Student: What surface does this nanobody cover on its target, a putative DNA polymerase III epsilon subunit from the Terrabacteria group?

Target: MTRVVAVDVETASSDHRSMCAIGLSVLENGVLEEAFYSLIKPAANANHFEYFNTKVHGIHPKDVQDAPTLPEVYPTIKSLLESGIVVAHNAVFDVSVIKNCCLNTGCPVPKVTYFDSVPLSRRAFPLLVNHKLDTVARYLKIPLDHHHAGSDAYACLAIVAAAMAKYEMCDCETMLNYLKISLKRM

Starting nanobody: QVQLVETGGGLVQAGGSLRLSCAASGSTSSIQLMGWFRQAPGKEREFVATIQWYRGITYYADSVKGRFTISRDNGKNMVYLQMHSLKPEDTAIYYCAANYYTVSRDPSAMRYWGQGTQVTVSS

Modelled complex:
Amino acid sequence: MTRVVAVDVETASSDHRSMCAIGLSVLENGVLEEAFYSLIKPAANANHFEYFNTKVHGIHPKDVQDAPTLPEVYPTIKSLLESGIVVAHNAVFDVSVIKNCCLNTGCPVPKVTYFDSVPLSRRAFPLLVNHKLDTVARYLKIPLDHHHAGSDAYACLAIVAAAMAKYEMCDCETMLNYLKISLKRM
Amino acid sequence: QVQLVETGGGLVQAGGSLRLSCAASGSTSSIQLMGWFRQAPGKEREFVATIQWYRGITYYADSVKGRFTISRDNGKNMVYLQMHSLKPEDTAIYYCAANYYTVSRDPSAMRYWGQGTQVTVSS
């Protein structure tokens, strides 16, 4: 069965080079686990924190002052991202942040195959008022501390697992083909 | 920038109990994982238990599952290891450790270490 890796990032500002947290979860052989969570000290050229971002995720400049930089933890992150098919909720955002942070810090851009859990959620659970992460998680009774990258990545992957259970499919890629959801490359 | 101080070690008879405590101080806001490792004489440092700071997810070495419980104090920088049904094989120096990301049961990946506290289990 294909391994699925969920990723979620938080940013200090609207600058996609300003990653300040990252969470990764893994689904393999029916087992869902949190695989990685870290705060990230943004690079000096992207370390401004906007009020709205901090209000949303609760991360302040002082919280990341002693956090690792992306290069310090990136080998672990790259290995996980390249270990399976990647998913994120609104994946274009997370993929863009990862790519821009890698380019800005000299880390190699990971070779990622990915899809978005938003279209998946729309097809699997069509009667919801919207398909924001918190709405889908509440409907599926998935515990969520929204805007924490570890909790958000875990919840994203739990949505994938719930969709697989609904369609009675053991393999994520088989389900995506059935639903006509295309995989993309980073 | 982070200091870890262990307390609670000592001598105990087999079958007995001890509770270890670890206080973290300094620049602790980036810590995401804390836990316990141990080193018996002539052996390498080995994983005992870890707890993720945010979600409270715990991991245990197979040799201590069901006998040891790791926990943390809500809102404080304290981690505890409650040890029950102690065996002579549990005799070791117990080290508190911390890391700024959640992945590792490997001692070489831990960023911060305490000085250790001796636990001796007599037969």

Tutor: Numbering each chain sequentially, it covers the target's strand from Glu34 to Leu39, the region around Asp66 and Pro68, and a patch near His148. The nanobody's CDR3 lies along the strand, CDR1 meets Asp66, and CDR2 reaches Glu34 and His148. All structures and binding effects here are computed, not measured.

Student: Does T102R in CDR3 impair binding?

Tutor: Yes, binding is predicted to suffer. The binder's Thr102 pairs backbone to backbone with the target's Tyr37, makes another hydrogen bond to that backbone, and packs against the residue. The mutant has no reliable pose, so long, charged arginine may not fit against the strand.

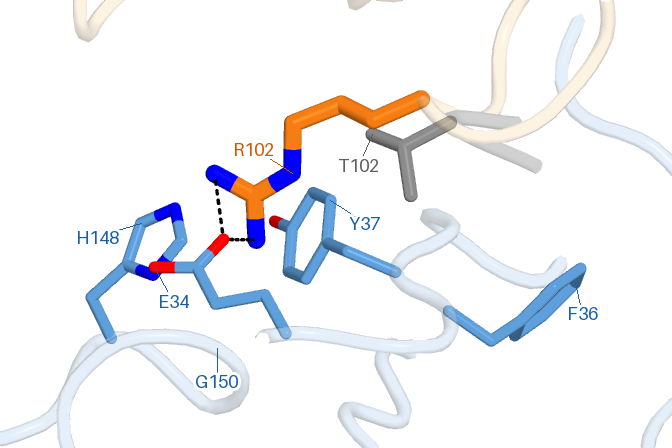
T102R beside the target's Phe36 and Tyr37, with the old side chain gray, the new one orange and target residues blue. The close-ups each come from a single predicted structure, whose polar contacts are dashed; a bond that most other predictions lack is treated as absent in the text.

Student: Does the Q52N mutant hold on more tightly?

Tutor: Seemingly not; its predicted grip stays similar. Gln52 in CDR2 only grazes the target's Glu34, whereas the shorter asparagine hydrogen-bonds to it. The binder's Ser27 meanwhile loses its bond to Asp66, perhaps cancelling the gain. The starting design remains the incumbent.

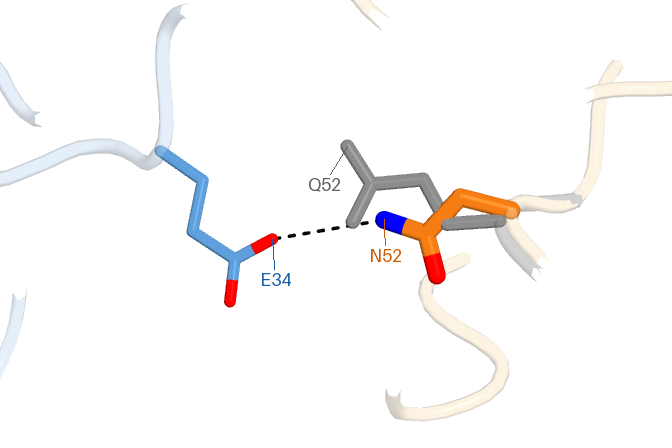
Q52N near the target's Glu34.

Student: Does Q32W strengthen the hold?

Tutor: No, computed binding gets weaker. Gln32 in CDR1 rests against the target's Tyr37. Tryptophan could in principle stack there, but no dependable pose emerges, suggesting too little room for its rings.

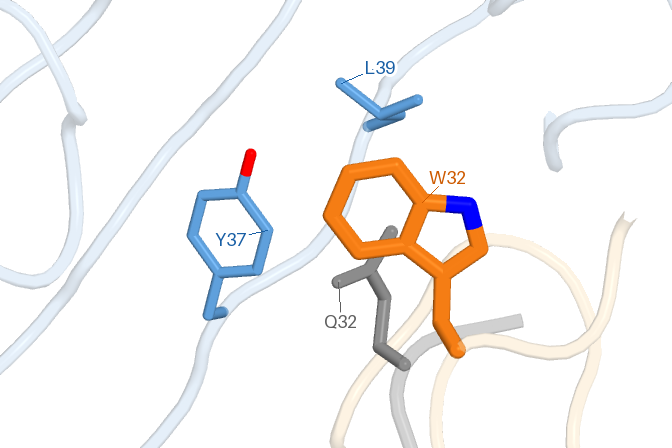
Q32W with the target's Tyr37 and Leu39.

Student: Would S30E/Y101H strengthen the grip?

Tutor: No, it weakens the modelled grip, and the pose becomes uncertain. Ser30 in CDR1 bonds to the backbone of the target's Asp66 and touches Ala67, while Tyr101 in CDR3 lies against Phe36, Ser38 and Val73. Glutamate brings negative charge near aspartates, and histidine offers less greasy surface. Either could be responsible.

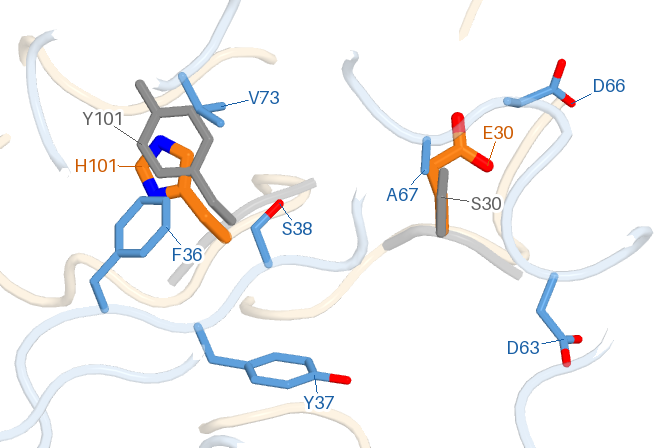
S30E/Y101H with the target's Phe36, Asp66, Ala67 and Val73.

Student: Does Y54Q/Y101W impair binding?

Tutor: No, predicted binding improves, and this becomes the incumbent. Tyr54 in CDR2 bonds to the target's Asp145 and packs against it and His148; glutamine instead hydrogen-bonds to His148. Trp101 keeps the tyrosine's contacts and adds Pro68, as suits a broader ring on a largely nonpolar patch. The binder's Ser30 also gains bonds to the Asp63 and Ala67 backbones, and its Arg55 now touches His148. Neither replacement can take the credit alone.

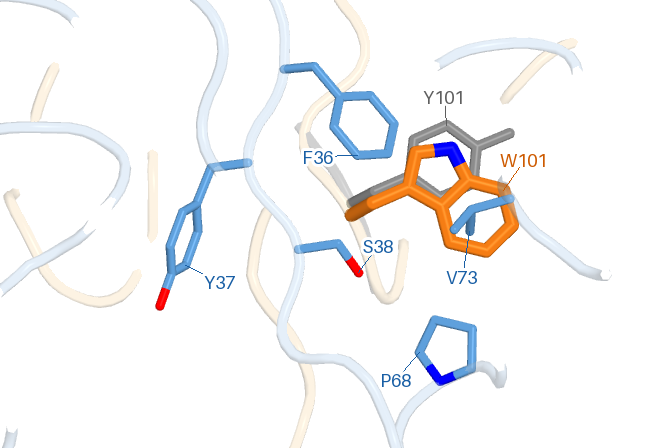
Y101W among the target's Phe36, Ser38, Pro68 and Val73.

Student: Does the T102N mutant hold on more tightly?

Tutor: Seemingly not; its predicted grip loosens greatly. The incumbent's Thr102 makes two hydrogen bonds to the backbone of the target's Tyr37, but asparagine yields no trustworthy pose. Polarity is evidently not enough. Threonine branches at its beta carbon, which favors an extended backbone, and that may be what asparagine lacks.

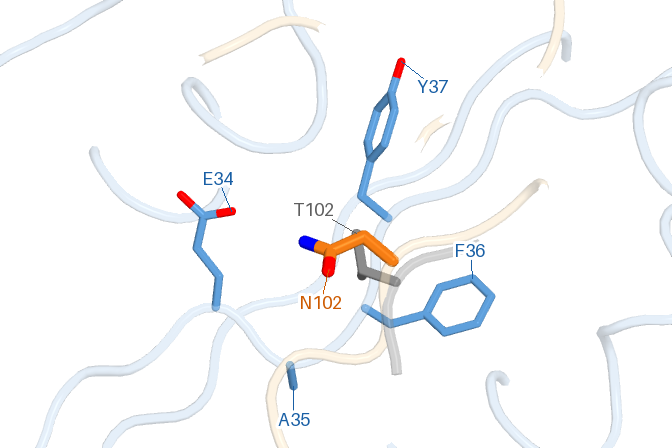
T102N beside the target's strand from Glu34 to Tyr37.

Student: Does Q54M/W101Q strengthen the hold?

Tutor: No, computed binding gets much weaker, with no settled pose. Methionine is poorly suited to copying Gln54's bond to the target's His148, and glutamine lacks the ring that Trp101 spreads over Phe36, Ser38, Pro68 and Val73. Both losses could matter.

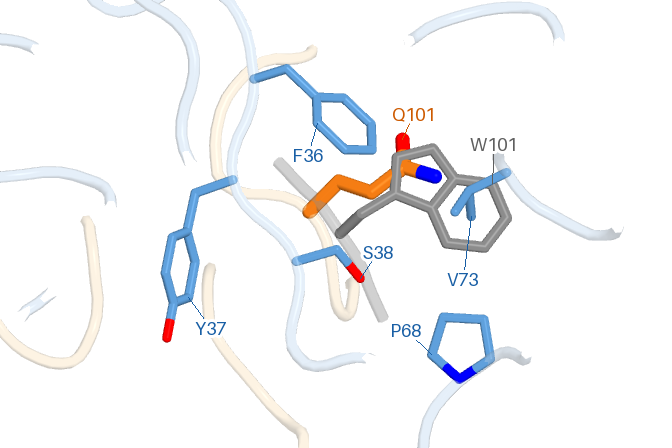
W101Q with the target's Phe36, Ser38, Pro68 and Val73.

Student: Would S30L strengthen the grip?

Tutor: No, it sharply weakens the predicted grip. Ser30 nestles against the target's Ala67 and bonds to the backbone there and at Asp63. Leucine is larger and has no hydroxyl, which plausibly explains why the mutant cannot be placed with confidence.

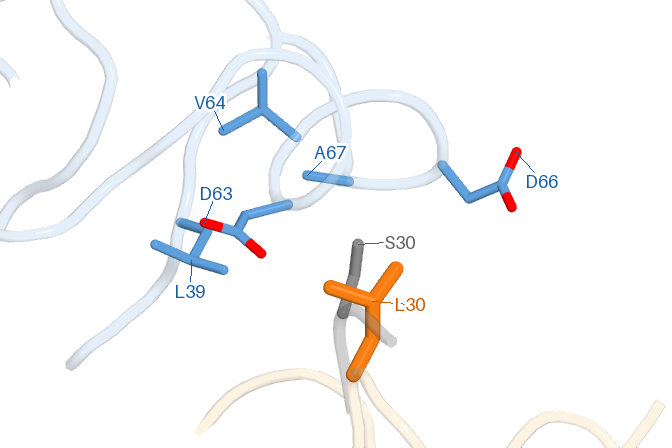
S30L near the target's Asp63, Asp66 and Ala67.

Student: Does Y100F impair binding?

Tutor: Yes, severely in the prediction, and the pose is unresolved. Tyr100 in CDR3 leans on the target's Pro68, which phenylalanine should also manage. Only a hydroxyl is removed, and the contacts don't explain the loss.

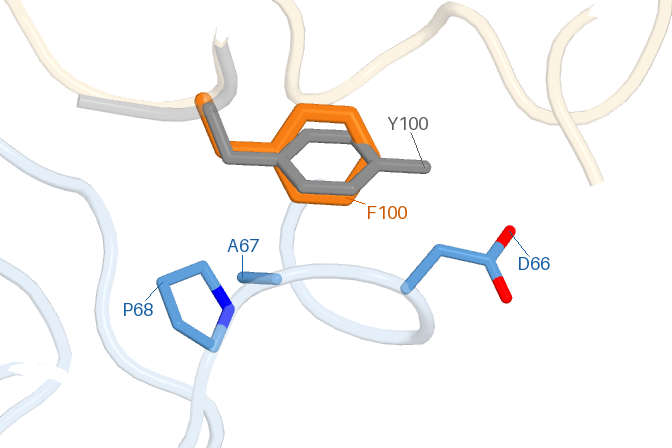
Y100F by the target's Asp66, Ala67 and Pro68.

Student: Does the S27I/T102S mutant hold on more tightly?

Tutor: Seemingly not; its modelled grip is far looser, without a credible pose. Ser27 in CDR1 touches the target's Asp66, an unwelcoming neighbor for isoleucine. Serine at 102 keeps a hydroxyl for Tyr37's backbone but loses threonine's branch. The two effects cannot be separated.

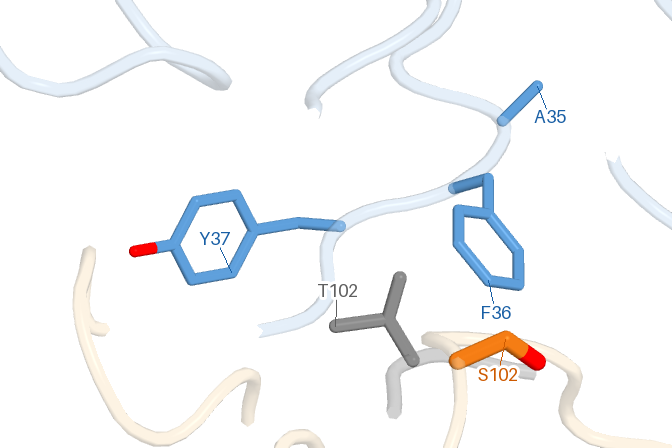
T102S, overlaid on the earlier design's pose, with the target's Ala35, Phe36 and Tyr37.

Student: Does T102I strengthen the hold?

Tutor: No, predicted binding stays roughly where it is, and the incumbent stands. Isoleucine gives up threonine's extra bond to the target's Tyr37, yet keeps the backbone pairing and packs against that residue. Both side chains are beta-branched, so shape seems to matter more here than the hydroxyl.

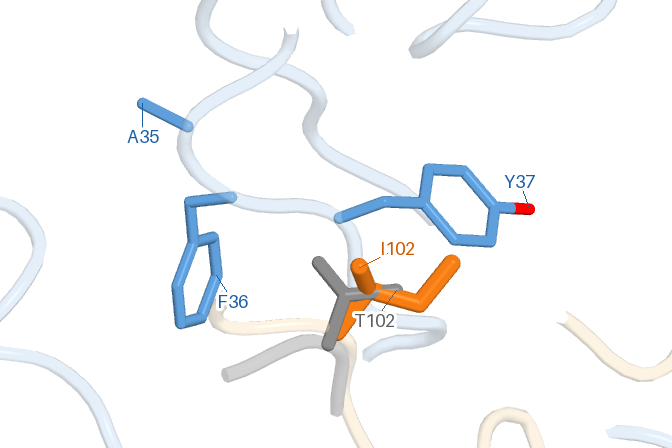
T102I alongside the target's Ala35, Phe36 and Tyr37.

Student: Would Y100D strengthen the grip?

Tutor: No, computed binding hardly moves, so the incumbent keeps tyrosine. Aspartate still touches the target's Pro68, and its backbone bonds to Ser38. The binder's Ser30 trades its bonds to the Asp63 and Ala67 backbones for one to Asp66's. A ring thus seems dispensable at 100. Tyrosine and aspartate share a polar tip that phenylalanine lacks, though no contact confirms its role.

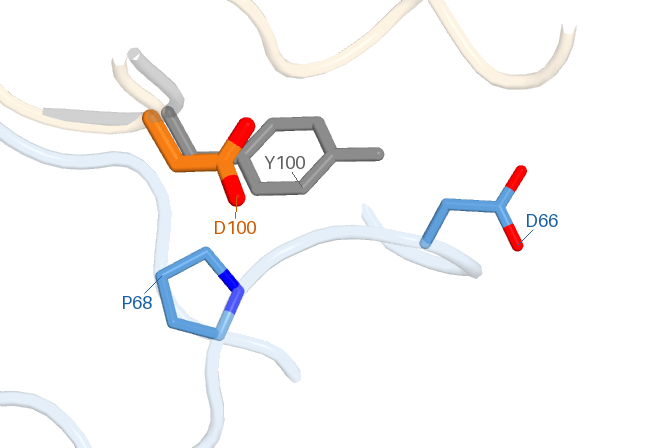
Y100D next to the target's Asp66 and Pro68.

Student: Does S27F/R55G impair binding?

Tutor: Yes, modelled binding is impaired. Arg55 in CDR2 forms a salt bridge with the target's Glu34 and packs against His148 and Ser151. Glycine keeps none of this, and the neighboring Gln54 loses its bond to His148. Phe27 leaves Asp66, though the binder's Thr28 steps in. The lost CDR2 contacts are a likely cause, but the pairing leaves that unproven.

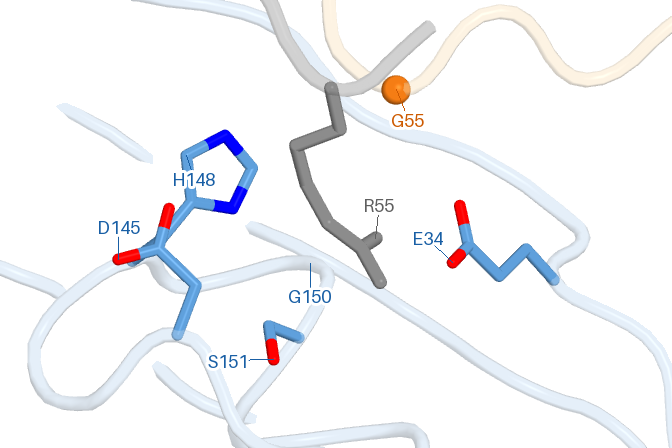
R55G with the target's Glu34, His148 and Ser151.

Student: Does the S30L/T102A mutant hold on more tightly?

Tutor: Seemingly not; its predicted grip slackens drastically and no convincing pose appears. Leucine again removes the hydroxyl facing the backbone of the target's Asp63 and Ala67, while alanine removes the branch beside Tyr37. S30L is already very damaging alone, so this says little about alanine.

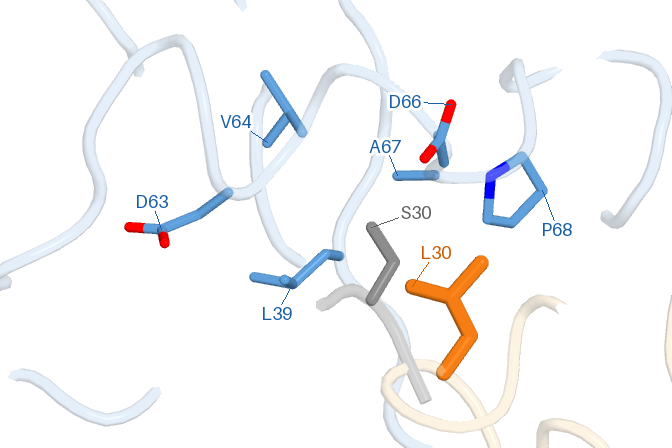
S30L beside the target's Asp63, Asp66, Ala67 and Pro68.

Student: Does S30T strengthen the hold?

Tutor: No, computed binding gets far weaker, and the pose is doubtful. Threonine retains a hydroxyl that could serve the target's Asp63 and Ala67 backbones, but adds a methyl group. Taken with leucine, this suggests a spot too tight for anything larger than serine.

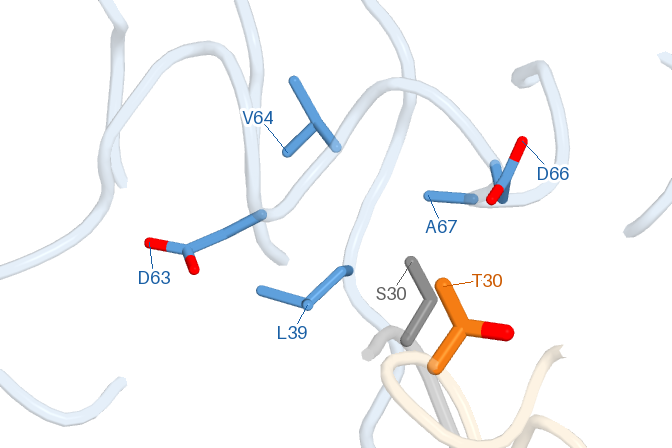
S30T near the target's Asp63, Val64 and Ala67.

Student: Would V103G strengthen the grip?

Tutor: Yes, it greatly strengthens predicted binding, giving a new incumbent. Val103 in CDR3 touches the target's Ala35 and Phe36 in the starting design, but has no lasting contact after Y54Q/Y101W. Glycine merely brushes Ala35, and the binder's Ser27 stops packing against Asp66. These contacts don't explain the gain; perhaps glycine's flexibility lets the loop settle against the strand.

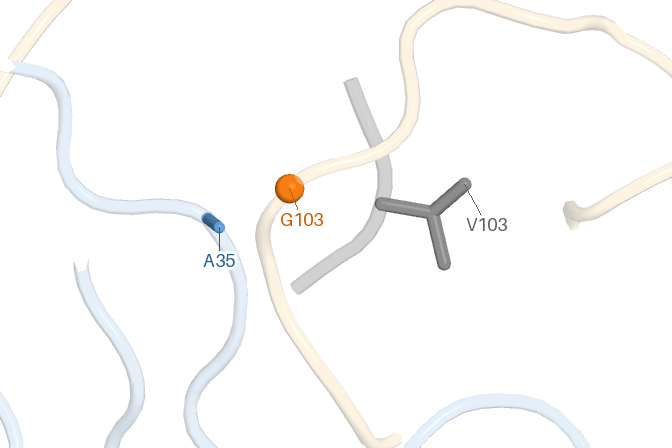
V103G by the target's Ala35.

Student: Does S104T impair binding?

Tutor: No, it improves modelled binding and is kept. Neither serine nor threonine at this CDR3 position makes steady contact with the target, although the binder's Ser27 regains its hydrogen bond to Asp66. The benefit is presumably indirect, possibly through the loop's shape.

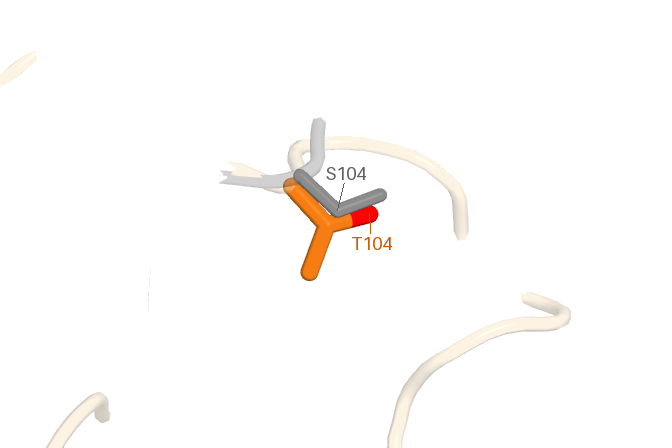
S104T, with no target residue close enough to draw.

Student: Which design is best overall?

Tutor: The one carrying Y54Q/Y101W/V103G/S104T. It has a confidently modelled interface and is predicted to bind far better than the start.

Final nanobody: QVQLVETGGGLVQAGGSLRLSCAASGSTSSIQLMGWFRQAPGKEREFVATIQWQRGITYYADSVKGRFTISRDNGKNMVYLQMHSLKPEDTAIYYCAANYWTGTRDPSAMRYWGQGTQVTVSS

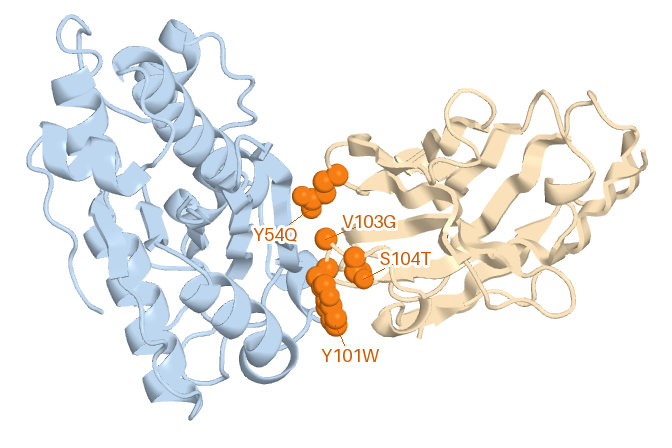
The final complex, with the target pale blue, the binder pale orange and the changed side chains as orange spheres.

Student: So what does this target want from a binder?

Tutor: The predictions favor a CDR3 that pairs with the target's strand at Tyr37, using a beta-branched threonine or isoleucine at binder position 102. Beside it they favor a large aromatic at 101 over Phe36 and Val73, tyrosine or aspartate at 100 against Pro68, glycine at 103 and threonine at 104.

In CDR1, they favor a small serine at 30 bonding to the target's backbone at Asp63, Asp66 and Ala67, with Ser27 reaching Asp66 and Gln32 against Tyr37. In CDR2, Arg55 supplies a positive charge for Glu34 and Gln54 a hydrogen bond for His148, though the evidence for 27, 54, 55 and 101 comes only from paired replacements.

They argue against extra bulk at 30 or 32, arginine or asparagine at 102, and phenylalanine at 100. Even one added methyl or one lost hydroxyl can undo the predicted fit.